# Antibody substitutions against an ArsR family regulator

Target, a DNA-binding transcriptional regulator of the ArsR family: MPDPLRAFADPTRRALLTELRVRDGQTLFELCTRLAQHHGLTPTRQAVSQHLDVLAEAGLVDRHKVGRTLVHHLDLTPLRQALAPWADLLQPDDAHPEEHREDPPDEHPCR

Starting antibody Fv: VH: QVQLVQSGAEVKKPGASVKVSCKASGYTIANYFTHWVRQAPGQGLEWMGYILAGNGLTKYNEKFRGKATMTSDTSASTAYMELSSLRSDDTAVYYCARPSDDGDSLLYWGQGTTVTVSS VL: DIVMTQSPSTLSASVGDRVTITCKASQDIDKYLAWYQQKPGKAPKLLISDADSLESGVPSRFSGSGSGTEFTLTISSLQPDDFATYFCQQNYSYPFTFGQGTKLEIK

A model of the two together, with the target as the first chain:
């Protein structure tokens, strides 16, 4: 099963998720147009379809037919679940003004 | 009803330029790609590229980059294609077209604009 | 560029005949193929999208099939209105390219 974090890493896939967040229930045509309108991206319909397949396999997009067209819906549950163990890391640094330090795991002397 | 109406036939000398217009009605031109397709006399069809009228974003067939310039005027509901440095092999019918609502297939076509380049 | 090759280049047929036009892609284009009809002095008319999806208002005697590299357009019972030139087009990758056309003539 594809990793939702890996599916999310691609800029075009992030743009697709963003557009579905703004308006859920879009067709491939609508998504292609909004990528051009809002993100300046001109992938082919085939390329966008492949991105949506990756998102669907990762559980981030659900889709179903309405007539002869496929309508896409956002589901961020897998991404929220993948990020949940990292919630503490994602908090703002606690007023630490200096440069970022490498995380010193159990094998490094300075922690 | 969706309709695309193009500007009239043009006769030009080599080295000149021409600007073909494509006026859209029955839909909001800003929300759709407008494609340009050419057909030389007795020949097949060639895809030249498209423009998204709302923001001016273009995609060109590289064969026509530098030859063709696509622009739009959303307030006039019109797309344009300018051909520069005309040569006799630019003689063709030039079509604008709009895709269907569910794909890249070109459902609505202008009537075509004949551009003739002769010395 | 993906080269689209149609066969035959010219086809002579009679009203009532079943005709088949073939389009071959130089690489796999999945189902990203359209068929157009063009009559002299007129713009092309979309018949079929996505290899086999008949456009609204197109007579049911037209059908398309195929995927990958080989596609067919079939007219099950030729009518007088069907004598025209037919083009396939791939929209799998840029630049979108057309076949060279097939002229369907009255026998």
């Amino acid at each position: 099963m594809p990793d939702p974090l890996r599916a999310f890493a691609d800029p075009t896939r992030r743009a697709l998720l963003t557009e579905l967040r703004v308006r859920d229930g879009q067709t491939l045509f609508e998504l292609c147009t909004r990528l051009a309108q809002h993100h300046g991206l001109t992938p082919t319909r085939q390329a966008v379809s492949q991105h949506l397949d990756v998102l669907a396999e990762a559980g981030l997009v659900d889709r179903h037919k309405v007539g002869r067209t496929l309508v896409h819906h956002l589901d961020l549950t897998p991404l929220r679940q993948a990020l949940a163990p990292w919630a503490d890391l994602l908090q703002p640094d606690d007023a630490h003004p200096e440069e970022h330090r490498e995380d010193p795991p159990d094998e490094h002397p300075c922690r | 009803q969706v309709q695309l109406v193009q500007s009239g036939a043009e006769v030009k000398k080599p080295g000149a330029s021409v600007k073909v217009s494509c006026k859209a009605s029955g839909y909001t031109i800003a929300n759709y790609f407008t494609h340009w397709v050419r057909q030389a006399p007795g020949q097949g069809l060639e895809w030249m590229g498209y423009i998204l009228a709302g923001n001016g974003l273009t995609k060109y067939n590289e064969k026509f980059r530098g030859k063709a310039t696509m622009t739009s005027d959303t307030s006039a509901s019109t797309a344009y294609m300018e051909l520069s440095s005309l040569r006799s092999d630019d003689t063709a019918v030039y079509y604008c077209a709009r895709p269907s609502d569910d794909g890249d297939s070109l459902l609505y076509w202008g009537q075509g604009t004949t551009v003739t380049v002769s010395s | 560029d993906i080269v689209m090759t149609q066969s035959p280049s010219t086809l002579s047929a009679s009203v009532g005949d079943r005709v088949t036009i073939t389009c071959k892609a130089s690489q796999d284009i999945d189902k990203y193929l359209a068929w157009y009809q063009q009559k002299p002095g007129k713009a092309p008319k979309l018949l079929i999208s996505d290899a086999d999806s008949l456009e609204s208002g197109v007579p049911s005697r037209f059908s398309g099939s195929g995927s990958g590299t080989e596609f067919t357009l079939t007219i099950s019972s030729l009518q007088p209105d069907d004598f025209a030139t037919y083009f396939c087009q791939q929209n799998y990758s840029y630049p979108f390219t057309f076949g060279q056309g097939t002229k369907l003539e009255i026998k």

Antibody residues are labelled heavy or light, and numbering runs sequentially along each chain. All structures are modelled, and every effect on binding is predicted from them rather than measured.

At the start, heavy CDR-H1 and CDR-H2 cover the target's helical Phe29, Ala36 and Gln37 and loop residues Gly40 and Thr42. The light chain meets target Thr42, Thr44, Arg45 and Gln46, while CDR-H3 reaches target Arg68. Each candidate is made from the incumbent, the best design so far, and compared with it.

## CDR-H3 and the neighbouring light loops

Heavy Asp101 to Val makes predicted binding much weaker. This CDR-H3 aspartate only grazes target Phe29, and the candidate has no reliable pose, so contacts do not explain the loss.

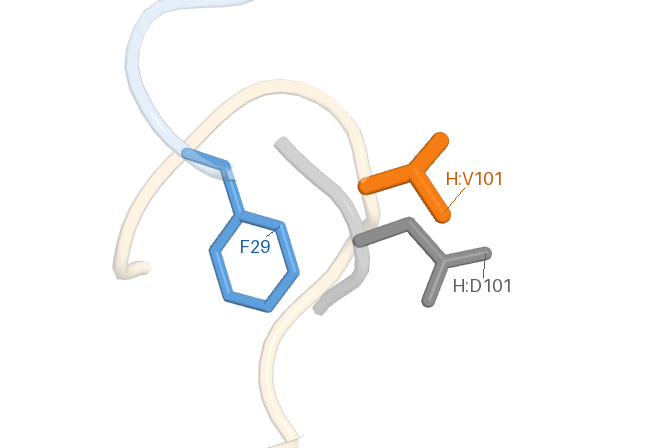
Heavy Asp101 to Val near target Phe29, with the old side chain gray, the new one orange and the target blue. Each close-up shows one of several predicted models, with close polar atoms joined by dashes; the description keeps to bonds found in a majority of the models.

Heavy Gly103 to Tyr with light Asn91 to Trp also gives much weaker predicted binding. Both original residues, in CDR-H3 and CDR-L3, brush target Arg45. The candidate cannot be placed with confidence, perhaps because large rings crowd that space.

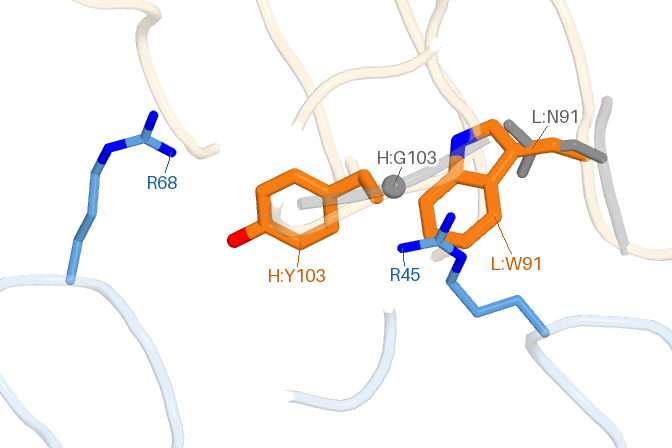
Heavy Gly103 to Tyr and light Asn91 to Trp, with target Arg45 and Arg68.

With heavy Ser105 to Gly and light Ser53 to Tyr, predicted binding is stronger, and both enter the incumbent. The CDR-L2 tyrosine lies against target Arg68, which serine hardly reached, and heavy Asp102 gains packing and a backbone hydrogen bond there. Heavy 105 has no stable contact either way, so the ring is the likelier cause, though it is not tested alone.

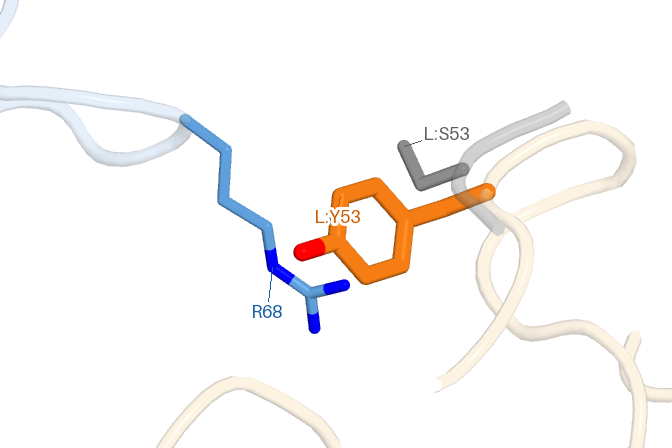
Light Ser53 to Tyr beside target Arg68.

## CDR-H2 and the light-chain face

Pairing heavy Asn55 to Leu with light Tyr32 to Ser leaves predicted binding far weaker, with no dependable pose. Leucine's side chain cannot make the CDR-H2 asparagine's hydrogen bonds to the backbone of target Ala36 and Gln37. Serine lacks the CDR-L1 ring that covered target Arg45 and Gln46. Either loss could matter.

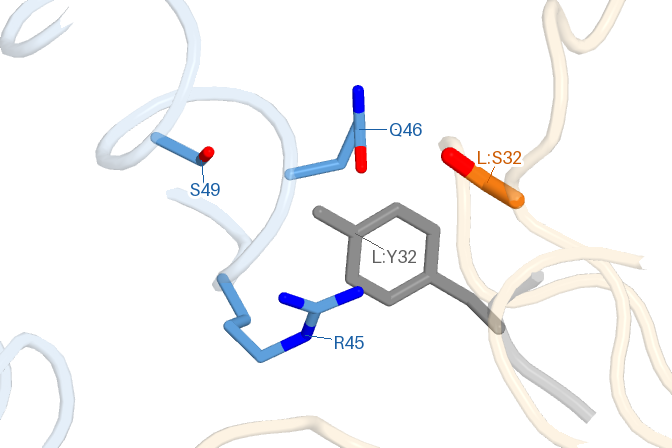
Light Tyr32 to Ser, with target Arg45, Gln46 and Ser49.

Heavy Tyr50 to Thr plus light Glu55 to Tyr sharply weakens predicted binding. The CDR-H2 contact with target Thr42 disappears, as does the CDR-L2 salt bridge to target Arg68. Heavy Asp102 loses some contact with that arginine, and heavy Asp104 loses its salt bridge to target Arg45. New packing of light Phe96 against target Thr44 apparently cannot compensate.

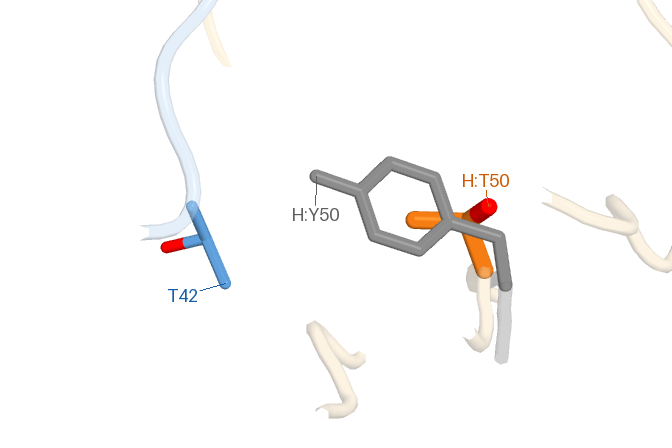
Heavy Tyr50 to Thr beside target Thr42.

After heavy Leu52 to Tyr and heavy Asp102 to Asn, predicted binding is much weaker and the pose uncertain. Tyrosine may be too large where the CDR-H2 leucine meets target Ala36 and Gln37, and neutral asparagine cannot keep the salt bridge to target Arg68.

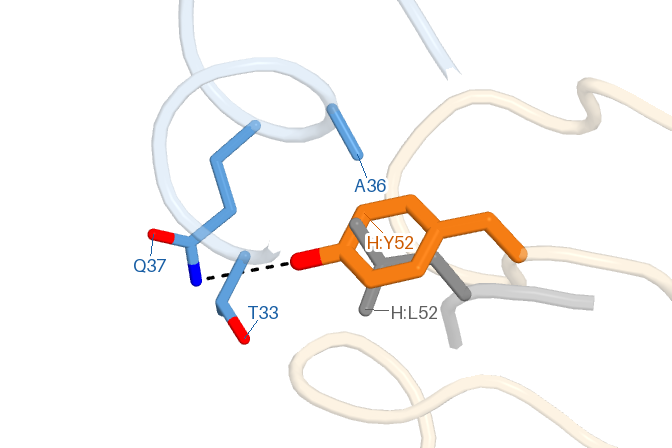
Heavy Leu52 to Tyr, with target Thr33, Ala36 and Gln37.

Light Ser93 to Met and light Phe96 to Ile, both in CDR-L3, greatly weaken predicted binding. The original residues only skim target Thr44 and no trustworthy pose emerges, leaving the result unexplained by contacts.

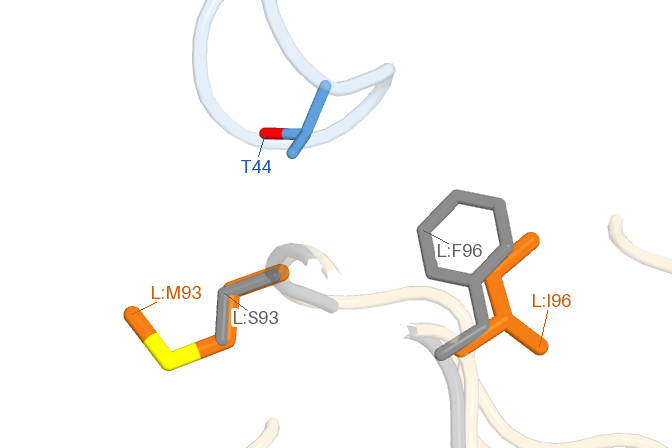
Light Ser93 to Met and light Phe96 to Ile near target Thr44.

## CDR-H3 between the target's arginines

Heavy Gly103 to Thr with heavy Gly105 to Tyr strengthens predicted binding, and both are carried forward. The glycines offered little contact; now threonine rests against target Arg45 and tyrosine hydrogen-bonds to it. Heavy Phe33, Pro99 and Asp104 also close around target Phe29, although heavy Asp102 keeps only its salt bridge to target Arg68. Replacing flexible glycines may steady the loop as well as fill space.

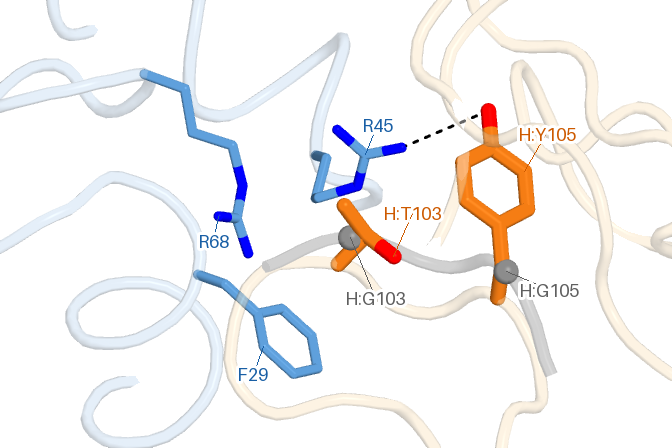
Heavy Gly103 to Thr and heavy Gly105 to Tyr, with target Phe29, Arg45 and Arg68.

Heavy Asp102 to Ile, on its own, gives stronger predicted binding and joins the incumbent. It trades the salt bridge to target Arg68 for packing against that residue and target Thr69 on the adjoining strand. Arginine has a long nonpolar stem, and light Glu55 already pairs with its charge, which may be why a hydrophobic side chain suits this position.

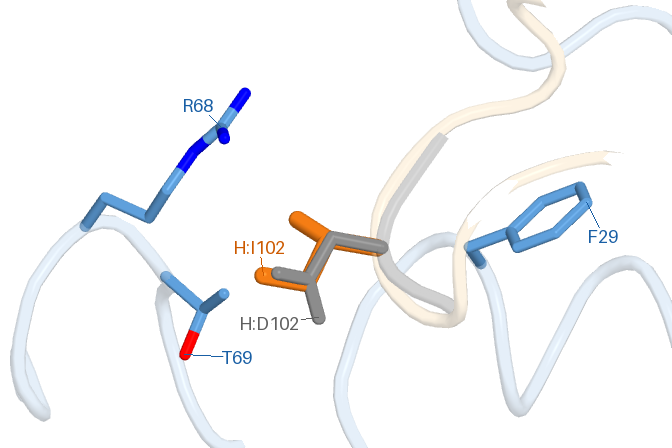
Heavy Asp102 to Ile, with target Phe29, Arg68 and Thr69.

## Around target Thr42 and Gln46

Heavy Thr103 to Ser and light Tyr92 to Ser leave predicted binding about the same, so the incumbent stays. Heavy 103 loosens its contact with target Arg45. In CDR-L3, light 92 keeps its backbone hydrogen bond to target Thr44 and swaps packing against target Gln46 for a hydrogen bond, possibly offsetting the lost ring.

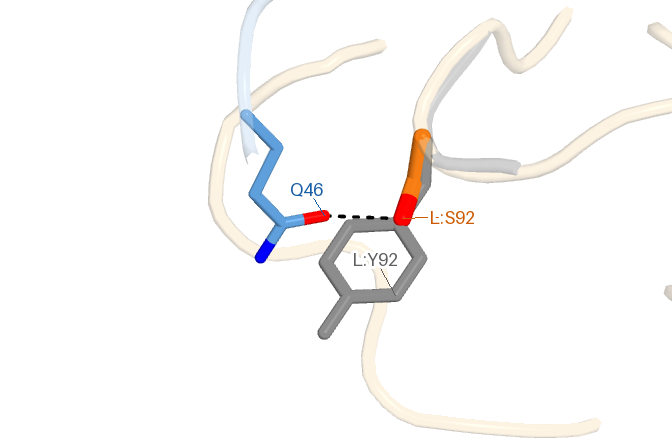
Light Tyr92 to Ser beside target Gln46.

For light Tyr53 to Phe with light Tyr92 to Phe, predicted binding is essentially unchanged. The rings still meet target Arg68 and Gln46, respectively, and the backbone bond to target Thr44 survives. Both hydroxyls appear dispensable.

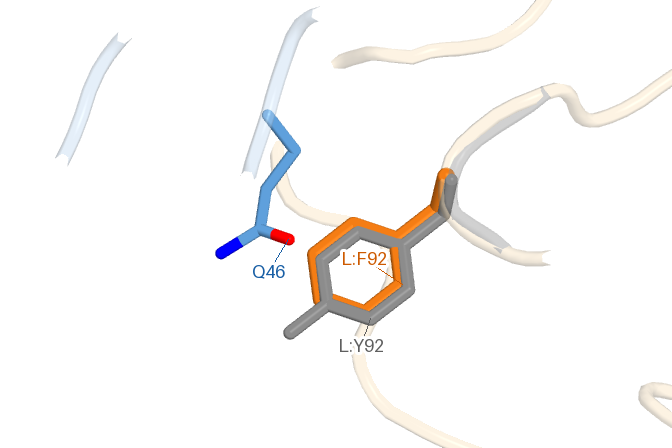
Light Tyr92 to Phe beside target Gln46.

Light Tyr32 to Asp makes predicted binding far weaker. Aspartate forms a salt bridge to target Arg45 but gives up the ring's packing against that residue and target Gln46. Heavy Thr103 also slips off the arginine, and heavy Tyr32 replaces heavy Phe33 and Asp104 against target Phe29. The ring seems to support a wider arrangement that another charge pair cannot hold.

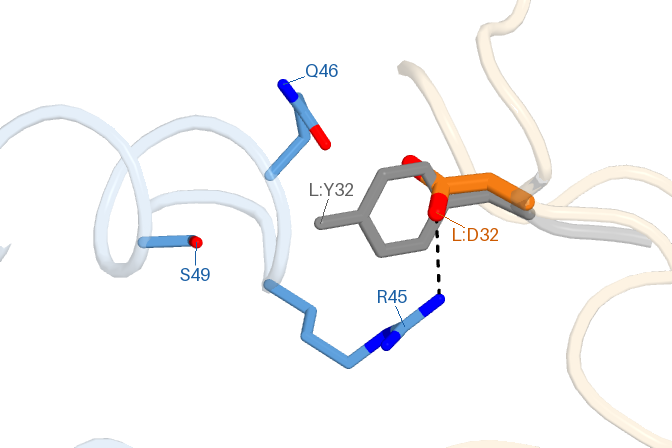
Light Tyr32 to Asp, with target Arg45, Gln46 and Ser49.

Heavy Tyr50 to Phe together with light Tyr53 to Phe has little effect on predicted binding. Packing against target Thr42 and Arg68 persists, suggesting that the rings do the work.

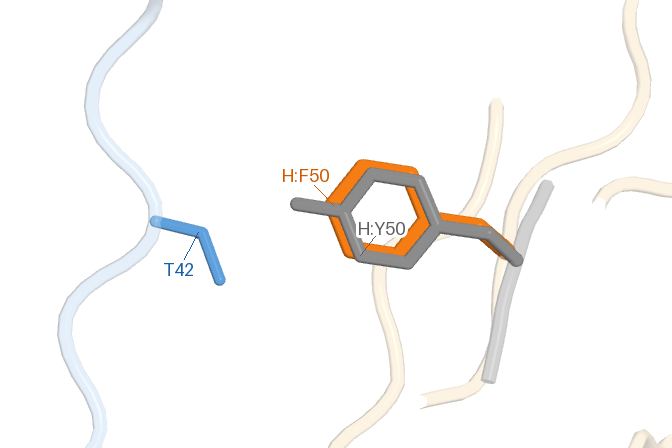
Heavy Tyr50 to Phe beside target Thr42.

With heavy Leu57 to Val and light Asn91 to Ser, predicted binding holds roughly level, and the incumbent is retained. Serine preserves the hydrogen bond to target Arg45. The shorter CDR-H2 valine scarcely reaches target Ala36, Gly40 and Thr42, so leucine's closer fit seems nonessential.

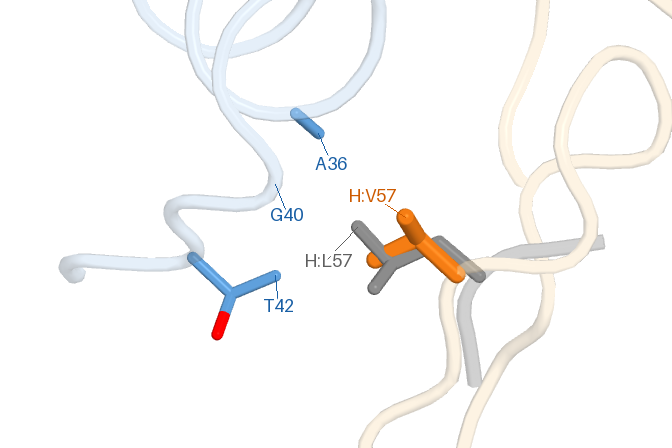
Heavy Leu57 to Val, with target Ala36, Gly40 and Thr42.

## Around target Phe29, Arg45 and Arg68

Heavy Ile102 to Asp plus light Tyr53 to His yields much weaker predicted binding. Histidine still lies against target Arg68, but aspartate loses isoleucine's packing without recovering its earlier salt bridge. Light Asn91 also loses its hydrogen bond to target Arg45. This fits the preference for isoleucine, though histidine may share responsibility.

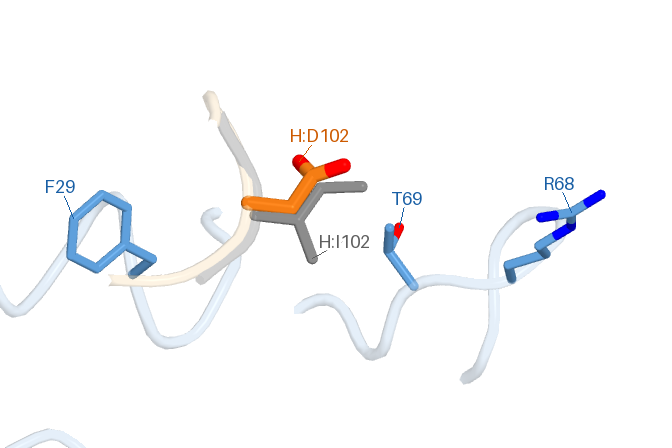
Heavy Ile102 to Asp, with target Phe29, Arg68 and Thr69.

Heavy Asp104 to Ala is enough to make predicted binding far weaker, with no reliable pose. This CDR-H3 aspartate sits against target Phe29 and Arg45 and pairs with the arginine's charge. Alanine is shorter and neutral, so lost charge, lost packing or both probably account for the drop.

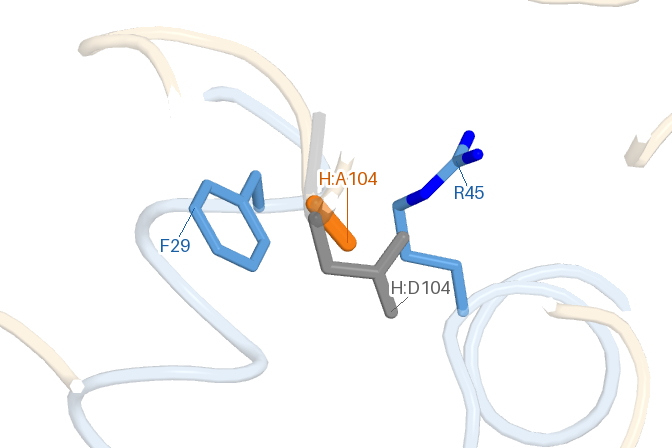
Heavy Asp104 to Ala laid onto the incumbent's pose, with target Phe29 and Arg45.

Combining heavy Pro99 to Trp with light Tyr32 to Ser weakens predicted binding greatly. The CDR-H3 proline fitted against target Phe29, whereas tryptophan merely brushes target Cys32 and Thr33. Serine hydrogen-bonds to target Gln46 but loses the ring's packing. Heavy Phe33 also leaves target Phe29, and heavy Thr103 and light Asn91 lose contacts with target Arg45. Neither substitution can be singled out.

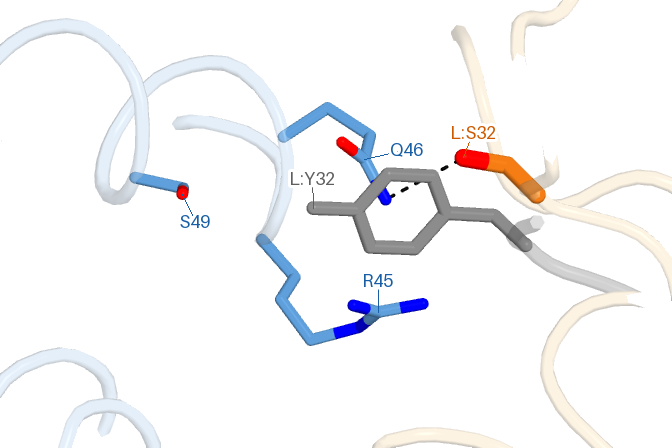
Light Tyr32 to Ser, with target Arg45, Gln46 and Ser49.

Heavy Thr103 to Val with heavy Tyr105 to Phe leaves predicted binding comparable to the incumbent's. Valine keeps the packing against target Arg45, while the hydrogen bonds to it from heavy 105 and light Asn91 vanish. Shape may matter more here than hydroxyl groups.

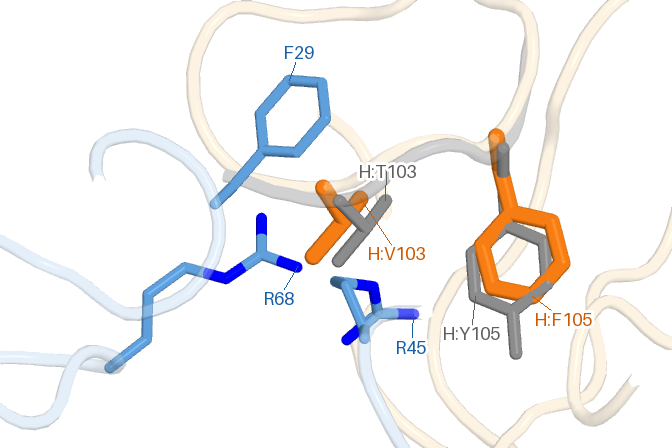
Heavy Thr103 to Val and heavy Tyr105 to Phe, with target Phe29, Arg45 and Arg68.

## The whole interface

The best design overall carries light Ser53 to Tyr, heavy Asp102 to Ile, heavy Gly103 to Thr and heavy Ser105 to Tyr, the last by way of glycine. Its predicted binding is much stronger than the start's, and its interface is modelled with confidence.

Final Fv: VH: QVQLVQSGAEVKKPGASVKVSCKASGYTIANYFTHWVRQAPGQGLEWMGYILAGNGLTKYNEKFRGKATMTSDTSASTAYMELSSLRSDDTAVYYCARPSDITDYLLYWGQGTTVTVSS VL: DIVMTQSPSTLSASVGDRVTITCKASQDIDKYLAWYQQKPGKAPKLLISDADYLESGVPSRFSGSGSGTEFTLTISSLQPDDFATYFCQQNYSYPFTFGQGTKLEIK

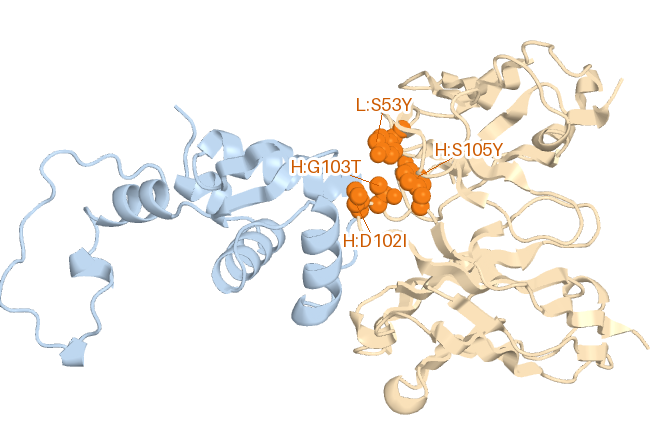
The final complex, with the target pale blue, the antibody pale orange and side chains that differ from the start as orange spheres.

The predictions favor surrounding both target arginines with charge and packing together. Target Arg45 takes acids at heavy 104 and light 50, a ring at light 32, a small side chain at heavy 103 and a nearby aromatic at heavy 105. Target Arg68 takes an acid at light 55, Tyr or Phe at light 53 and hydrophobic Ile at heavy 102.

Elsewhere, the favored designs keep heavy Phe33 and Pro99 against target Phe29, heavy Leu52 and Asn55 at target Ala36 and Gln37, and a ring at heavy 50 against target Thr42. Heavy 57, light 91 and light 92 tolerate the smaller residues tried. The predictions argue against removing the aspartate at heavy 101 or 104 and against trading the light Tyr32 ring for an acid. Less certainly, since the evidence comes from paired substitutions, they disfavor bulky rings at heavy 52, 99 and 103 or light 55 and 91, and changing light Ser93 and Phe96 together.